# Reading a nanobody interface on a DUF4286 protein

Our target is a DUF4286 domain-containing protein from Bacteroidales, possibly just one domain of it: MLVFNTTFQTDVNEARNFVIWAHEVYIPRALKCEGIKNARLNRILSHKDEKTECFSLQFDVESMANLHKFHISEGKSLSNDLEKIFNEKVVGFSTIMEVIEEC

Our starting binder is a nanobody of 123 residues: QVQLVETGGGLVQAGGSLRLSCAASGSTSNILYMGWFRQAPGKEREFVATILIGGGRTYYADSVKGRFTISRDNGKNMVYLQMHSLKPEDTAIYYCAAIVPDATRPYRFEEYWGQGTQVTVSS

Structure prediction before any mutation:
């Protein structure tokens, strides 16, 4: 099991709009992709900048093949749409993780 | 702005071995992972193996596990696919791929592909 995480930082004024767009658009479209499951959107509370908010958006990914297909299809389209809507007001980076233990 | 060149394809008898190489050039410092994909005639391109550049962890399709090994040169932009116990169903064009976070918007991934190298396994 893999986890695809993206950490986003938003201007404080865009945070509500980002969360709505993630919930209404990004997450439903990503979940339609093969092997992309179990969306979790978190606010990062240890962030210490009053002018921004930070979020983690995570998906469980069944295989590396599923992740690659996502990146060249809906993932590419979703990241392009995110850029068009939010421009520089939302920045972020992604990490690919492997689940090594669950209890 | 990554260029990938595959070498090492050819004709081999079933049960044989072959080693594919992929050389990456250009802006290679931010490559997240590299991998091998293959496409048989009339079929969709399928995942074969990948290697994460940062930690060297490897992943394989079930159909090649135990027979193929992906590896890389330490500090160089060379990735290898060592293939053993080859079967006729391994016949395909093999493509090297690299996934790179976008320099401006690193929540996006750019993909780069080589031109492919033919592997033919005869019975």
């Amino acid at each position: 099991m893999l986890v695809f995480n993206t950490t986003f930082q938003t201007d404080v004024n865009e945070a509500r709009n980002f969360v709505i767009w993630a919930h209404e658009v990004y997450i439903p479209r990503a979940l339609k992709c093969e092997g992309i499951k179990n969306a979790r959107l978190n606010r990062i509370l240890s962030h210490k900048d009053e002018k921004t908010e930070c979020f983690s958006l995570q998906f469980d990914v069944e295989s590396m093949a599923n992740l690659h297909k996502f990146h060249i299809s809906e993932g590419k389209s979703l990241s392009n749409d995110l850029e068009k809507i939010f421009n520089e007001k939302v920045v972020g980076f992604s990490t690919i993780m492997e689940v090594i233990e669950e209890c | 702005q990554v260029q990938l060149v595959e070498t090492g394809g050819g004709l081999v008898q079933a049960g044989g071995s072959l080693r594919l190489s992929c050389a990456a050039s250009g802006s290679t410092s931010n490559i997240l992972y590299m991998g091998w994909f293959r496409q048989a005639p009339g079929k969709e391109r399928e995942f074969v193996a990948t290697i994460l550049i940062g930690g060297g962890r490897t992943y394989y399709a079930d159909s090649v596990k135990g027979r193929f090994t992906i590896s890389r040169d330490n500090g160089k932009n060379m990735v290898y696919l060592q293939m053993h116990s080859l079967k006729p169903e391994d016949t395909a064009i093999y493509y090297c791929a690299a996934i790179v976070p976008d320099a401006t918007r690193p929540y996006r991934f750019e993909e780069y592909w080589g031109q492919g190298t033919q592997v033919t396994v005869s019975s």

The site combines helices and strands. The target's helices present Met64, Ala65, His68, His71 and Ile72, and further along Ser79, Asn80, Leu82 and Glu83. Its strands present Leu2, Phe4, Phe8 and the stretch from Val90 to Glu98. The nanobody meets this surface with all three CDR loops and some of its framework. Numbering is sequential along each chain and follows no antibody scheme.

Every structure and outcome you will meet is a model's prediction, and none is a laboratory measurement. In each trial a script makes a replacement in the best design so far, which we call the reference, and we compare the two.

## CDR3 against the target's strands

Trial 1 is Pro106Ile, and the model finds the variant less likely to bind than the reference. The nanobody's Pro106 rests on the target's Phe93, whereas with isoleucine there is no confident placement of the binder. Both residues are nonpolar, but proline also restrains the backbone, so it may be holding CDR3 in a useful shape.

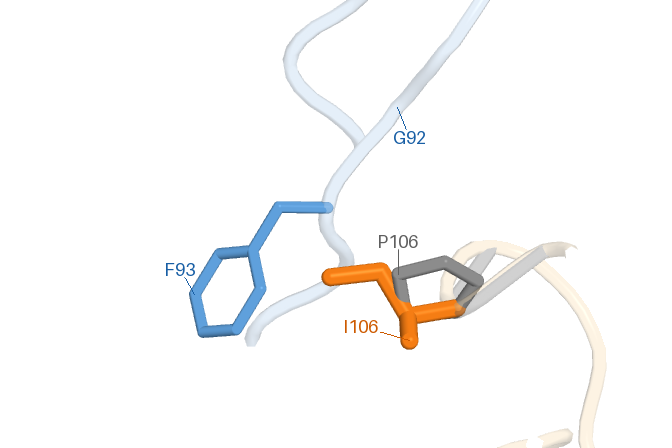
Pro106Ile beside target Gly92 and Phe93, with the old side chain in gray, the new one in orange and the target's residues in blue. These views use one predicted model apiece and draw its polar contacts as dashes; the text goes by what most predictions agree on, which may be fewer bonds.

Trial 2, Phe109Ser, also lowers the predicted chance of binding. The phenylalanine sits among the target's Phe4, His71 and Ser94, bridging strands and helix. The serine variant yields no dependable complex, but we can infer that a small polar side chain leaves much of that space empty.

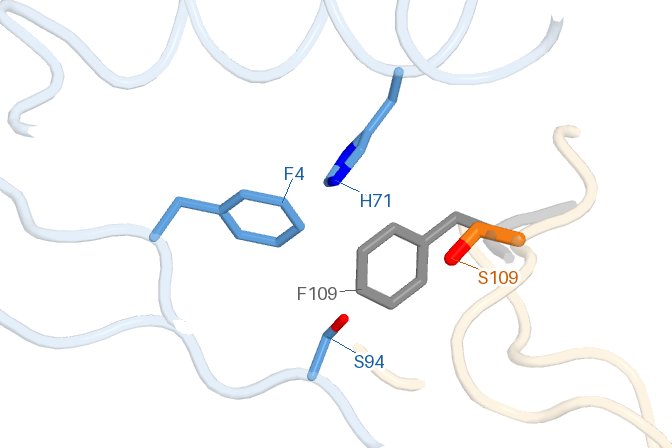
Phe109Ser with target Phe4, His71 and Ser94.

## CDR1 and CDR2 around the target's Met64

In trial 3, Leu52Gln makes binding far less likely, by the model. Leu52 of CDR2 lies against the target's Met64, one nonpolar side chain on another. With glutamine, the model cannot settle on a pose. An amide needs hydrogen-bond partners, and a methionine has little to offer it.

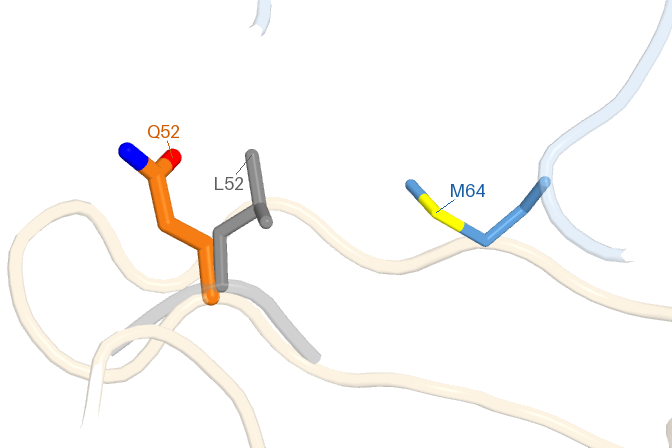
Leu52Gln next to target Met64.

Trial 4 tries Leu52Arg, and this variant too is much less likely to bind in the prediction. Again the leucine's contact with Met64 gives way to an uncertain complex. Arginine is both longer and charged, and the two results together suggest that this position prefers a nonpolar side chain.

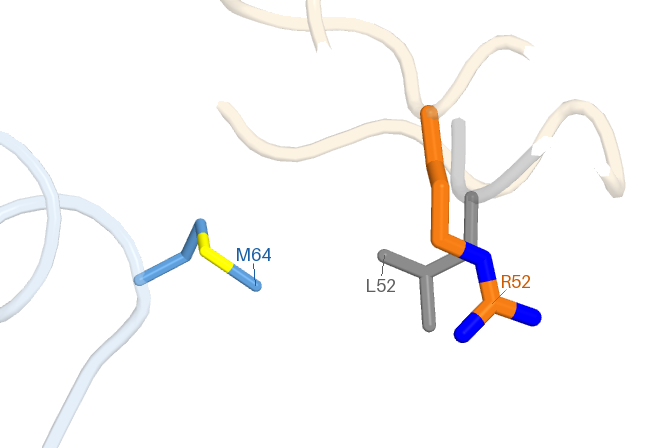
Leu52Arg next to target Met64.

With Tyr59Lys, trial 5, the modelled likelihood of binding falls steeply. The nanobody's Tyr59 covers the target's Leu2 and Met64, while the lysine variant cannot be positioned reliably. A flexible chain with a charged tip is probably a poor substitute for a flat ring on that greasy patch.

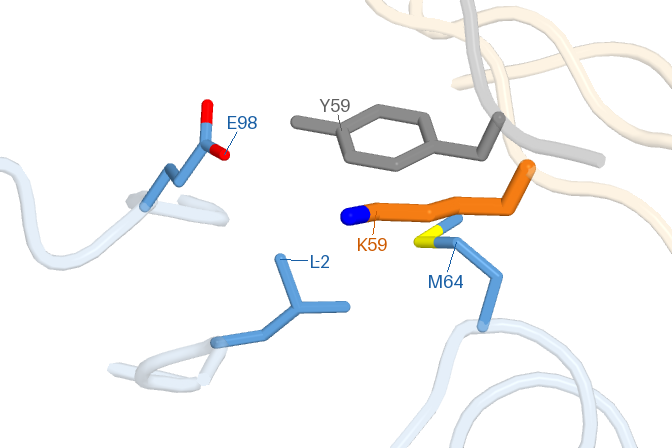
Tyr59Lys with target Leu2, Met64 and Glu98.

Trial 6 moves to CDR1 with Tyr33Asn, which the model rates far less likely to bind. Tyr33 spans the target's Met64 on a helix and Ile96 on a strand. We have no trustworthy pose for asparagine, but it seems too short and too polar to do the same job.

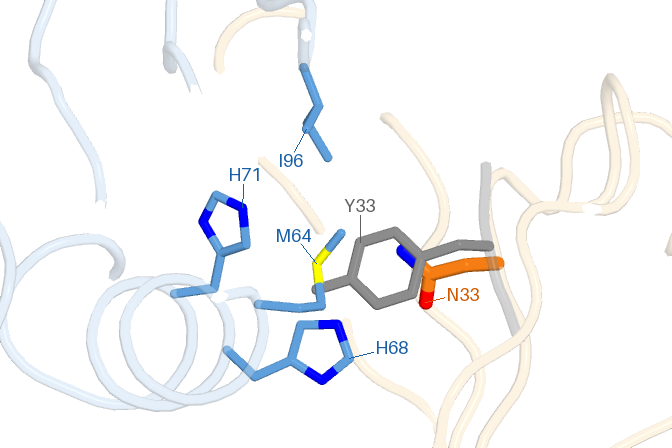
Tyr33Asn among target Met64, His68, His71 and Ile96.

Trial 7 is Tyr59Val, and binding is predicted to be much less likely. Valine is nonpolar, yet the model again fails to place the binder with confidence. So hydrophobicity alone appears insufficient. Covering the target's Leu2 and Met64 may take the reach and breadth of a ring.

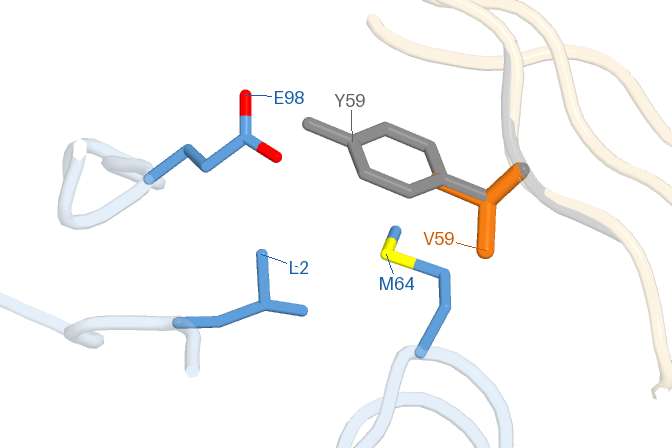
Tyr59Val, laid onto the earlier design's pose, with target Leu2, Met64 and Glu98.

Tyr59Arg, in trial 8, leaves the nanobody far less likely to bind, by the model. Arginine has length and a flat end, but no convincing complex emerges to replace the tyrosine's packing on Leu2 and Met64. As with lysine, charge plausibly suits this patch badly.

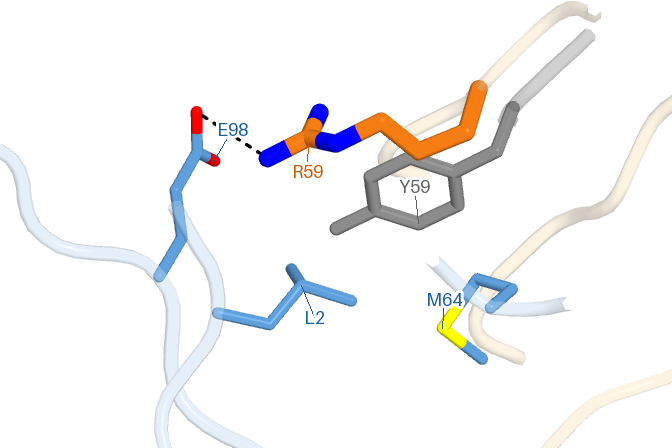
Tyr59Arg with target Leu2, Met64 and Glu98.

## CDR3 along the helix that carries Asn80

Trial 9 is Arg108Lys, and the model judges it far more likely to bind. The arginine touches the target's Ser79 and hydrogen-bonds to Asn80. Lysine keeps both interactions, packs against Asn80 and Glu83 as well, and forms a salt bridge with Glu83. Notice that the charge is unchanged. The gain seems to come from geometry, with the slimmer lysine bringing its charge to the acid. This variant becomes the reference.

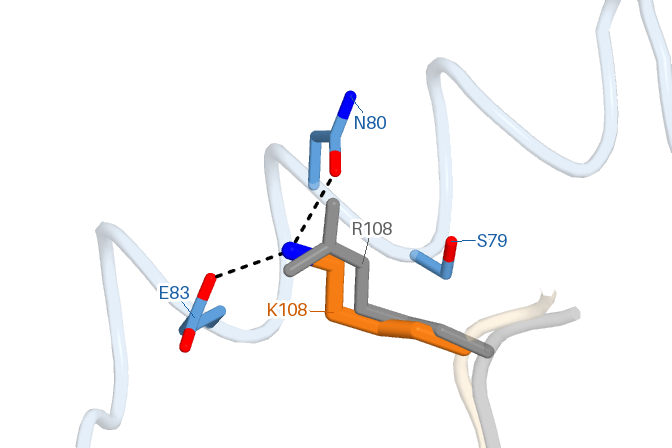
Arg108Lys with target Ser79, Asn80 and Glu83.

## The nonpolar surface from Ile96 to Leu2

In trial 10, Leu32Phe raises the predicted chance of binding. Leu32 of CDR1 touches only the target's Ile96, whereas phenylalanine extends over Thr95 too. Elsewhere, the nanobody's Thr50 loses its contact with Met64, but the broader coverage of the strand apparently outweighs that. We carry Leu32Phe + Arg108Lys forward as the reference.

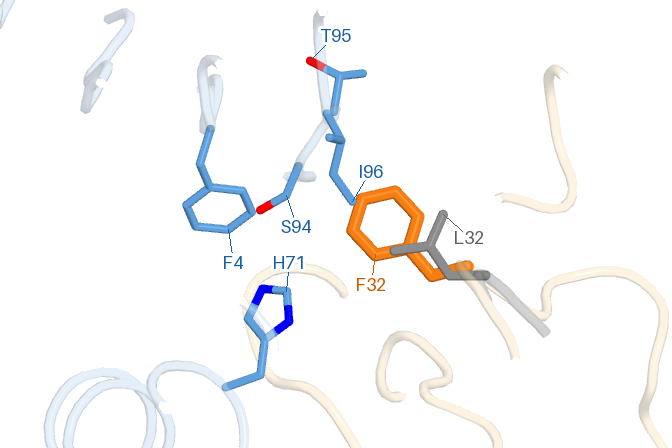
Leu32Phe with target Phe4, His71, Ser94, Thr95 and Ile96.

Trial 11, Tyr33Met, is much less likely to bind, according to the model. In this reference, Tyr33 contacts the target's Met64, His68, His71 and Ile96, and hydrogen-bonds to His71. Methionine retains only Ile96. The nanobody's Ile99 also comes away from His68, and new contacts from its Thr50 to Met64 and its Arg105 to Asn87 do not compensate. Recalling asparagine, we can infer that this position benefits from a large ring with a polar tip.

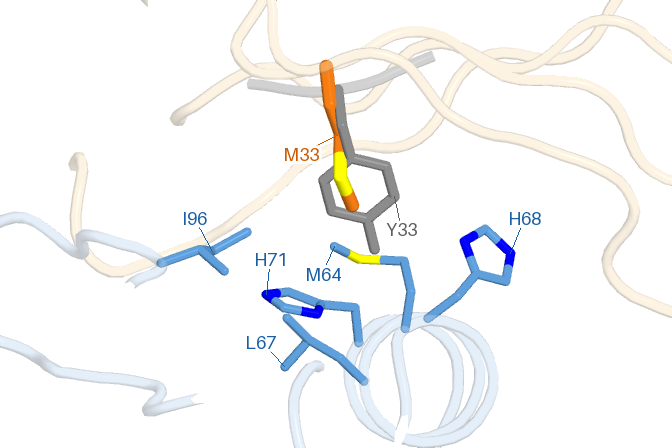
Tyr33Met among target Met64, Leu67, His68, His71 and Ile96.

Trial 12 is Tyr59Phe, and by the model it is more likely to bind. The ring still lies on the target's Leu2 and Met64, and the nanobody's framework Phe47 now reaches Met64 as well. Dropping the hydroxyl may let this nonpolar cluster close up. That fits the lysine, valine and arginine results, since each of those removes the ring. The reference is now Leu32Phe + Tyr59Phe + Arg108Lys.

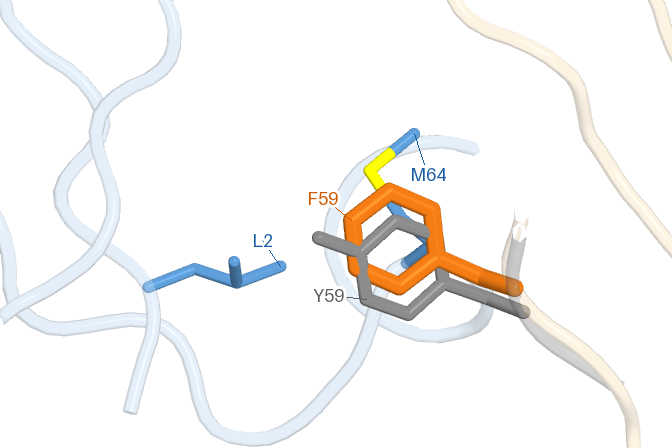
Tyr59Phe with target Leu2 and Met64.

## CDR3 between strand and helix

Trial 13 makes the same chemical change elsewhere, Tyr107Phe, and predicted binding becomes far less likely. The nanobody's Tyr107 nestles among the target's Phe8, Ser79, Leu82, Val91 and Gly92, with a backbone-to-backbone hydrogen bond to Gly92. Phenylalanine keeps all of this and adds Glu83. The binder's Lys108 stops packing against Asn80, while its Tyr33 gains a hydrogen bond to His68 and its Thr50 touches Met64. These shifts do not explain so large a drop. The hydroxyl appears to matter, though we see no partner for it.

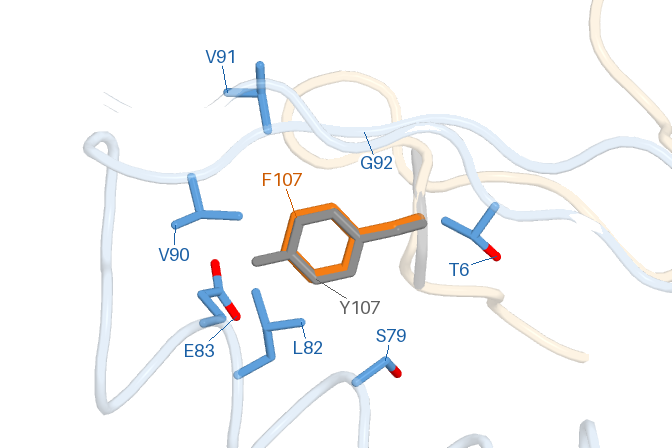
Tyr107Phe with target Thr6, Ser79, Leu82, Glu83, Val90, Val91 and Gly92.

With Tyr107Leu, trial 14, the model again finds binding much less likely. Leucine still touches the target's Phe8, Leu82, Val91 and Gly92 and picks up Phe93, but it loses Ser79 and the backbone hydrogen bond. Its neighbours in CDR3 loosen too: Arg105 loses a hydrogen bond to Asn87, Pro106 leaves Phe93, and Lys108 leaves Ser79. The Tyr33 and Thr50 gains recur, to little avail. Tyrosine may help seat this whole stretch of loop.

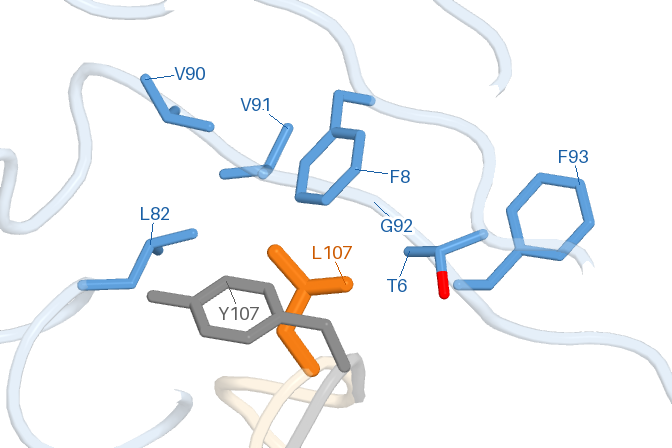
Tyr107Leu with target Thr6, Phe8, Leu82 and Val90 through Phe93.

Trial 15, Phe109Gly, sharply reduces the computed likelihood of binding. The ring that lies against the target's Phe4, His71 and Ser94 is gone, and the model has no firm view of where the nanobody sits. Glycine presumably leaves a cavity and makes the loop floppier as well.

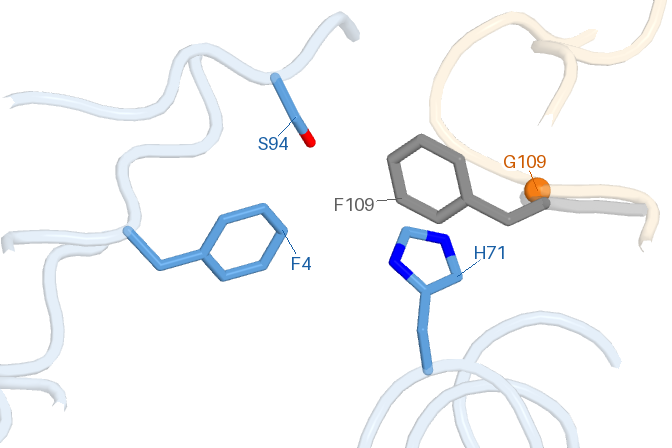
Phe109Gly with target Phe4, His71 and Ser94.

Phe109Thr, trial 16, is less likely to bind than the reference, by the model. This time we have a pose to inspect: threonine only grazes the target's His71 and reaches neither Phe4 nor Ser94. The nanobody's Tyr33 gains a hydrogen bond to His68 and its Thr50 meets Met64, without making up the loss. Serine, glycine and threonine all suggest that this space needs a bulky occupant.

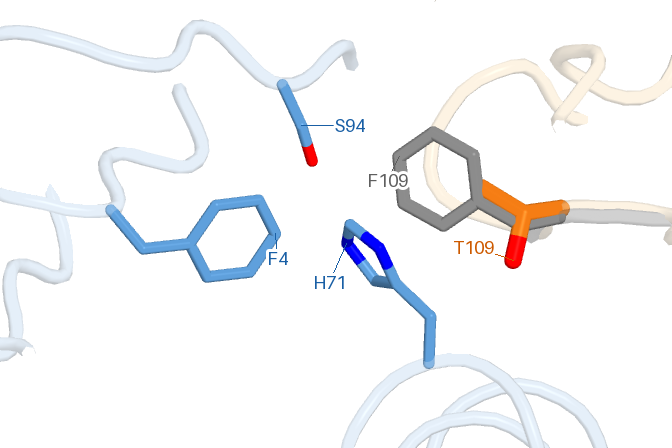
Phe109Thr with target Phe4, His71 and Ser94.

## CDR1 and CDR2 along the strand from Ser94 to Glu98

In trial 17, Phe32Ile makes binding less likely in the prediction. In the current reference, Phe32 lies across the target's Ser94, Thr95 and Ile96. Isoleucine merely brushes Ile96, and the nanobody's Leu52 loses its hold on that residue. The Tyr33 and Thr50 gains appear again, along with a salt bridge from the binder's Glu111 to the target's Lys76, yet these do not rescue it. As the comparison with leucine suggested, a broad ring seems to cover this strand better.

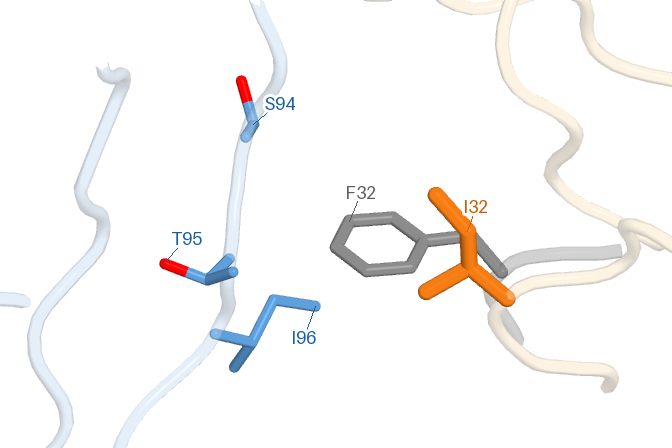
Phe32Ile with target Ser94, Thr95 and Ile96.

Trial 18 is Leu52Ile, which the model finds about as likely to bind as the reference. Leu52 now leans on the target's Ile96, and isoleucine leans on Met64 instead. One nonpolar contact is traded for another. Set beside glutamine and arginine, this suggests that character matters more here than exact branching. We keep leucine.

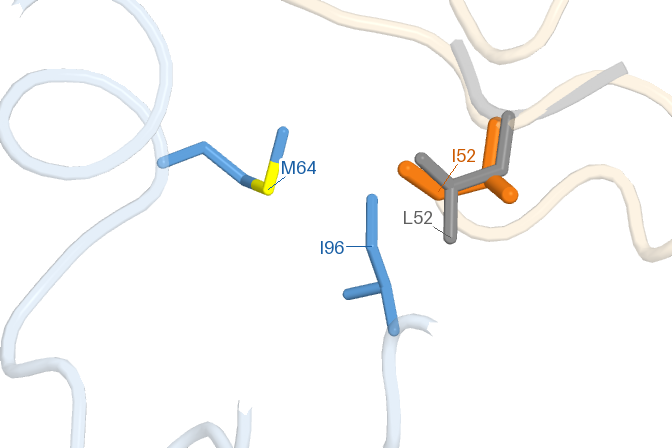
Leu52Ile with target Met64 and Ile96.

Trial 19, Arg57Lys, leaves the predicted chance of binding essentially unchanged. Either side chain forms a salt bridge with the target's Glu98. At position 108 this same replacement creates a new ion pair, whereas here it only preserves one, which may be why nothing is gained. The reference keeps its arginine.

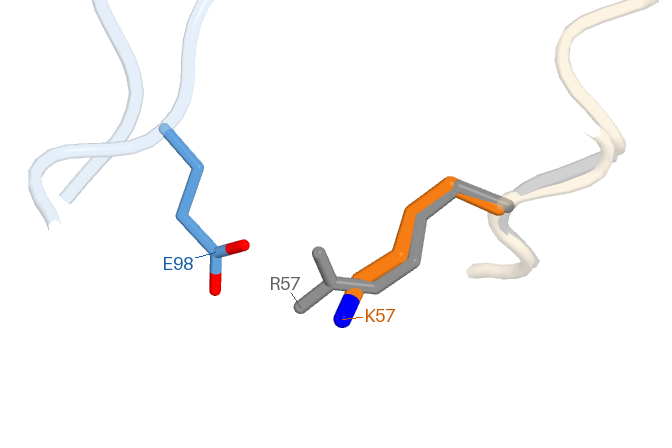
Arg57Lys with target Glu98.

## What this target wants from a binder

The best design is Leu32Phe + Tyr59Phe + Arg108Lys. By the model, it is far more likely to bind than the starting nanobody, and its interface is predicted with confidence.

Here is its sequence: QVQLVETGGGLVQAGGSLRLSCAASGSTSNIFYMGWFRQAPGKEREFVATILIGGGRTFYADSVKGRFTISRDNGKNMVYLQMHSLKPEDTAIYYCAAIVPDATRPYKFEEYWGQGTQVTVSS

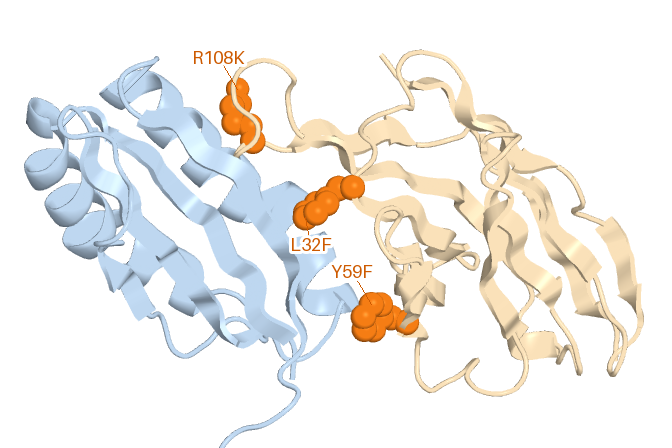
The whole final complex, with the target in pale blue, the binder in pale orange and the side chains that differ from the start as orange spheres.

The predictions favor aromatic rings across the middle of this site. They favor the binder's Phe32 along the target's Ser94 to Ile96, Phe59 over Leu2 and Met64, and Phe109 against Phe4, His71 and Ser94. Tyrosine is preferred at 33, where it hydrogen-bonds to His71, and at 107, where its backbone pairs with Gly92. Beside that, proline at 106 is favored over isoleucine, and position 52 takes either leucine or isoleucine.

Positive charge is favored where the target offers an acid: lysine at 108 for Glu83, and arginine or lysine at 57 for Glu98. The binder's Arg105 also engages Glu83 and Asn87, and its Phe37, Ile99 and Trp113 surround His68, though no trial tests those positions.

The predictions argue against polar or charged side chains at 52, charge at 59, and trading any of the tested rings for a smaller or non-aromatic residue. They also caution against treating tyrosine and phenylalanine as interchangeable: the model prefers to lose the hydroxyl at 59 and strongly prefers to keep it at 107.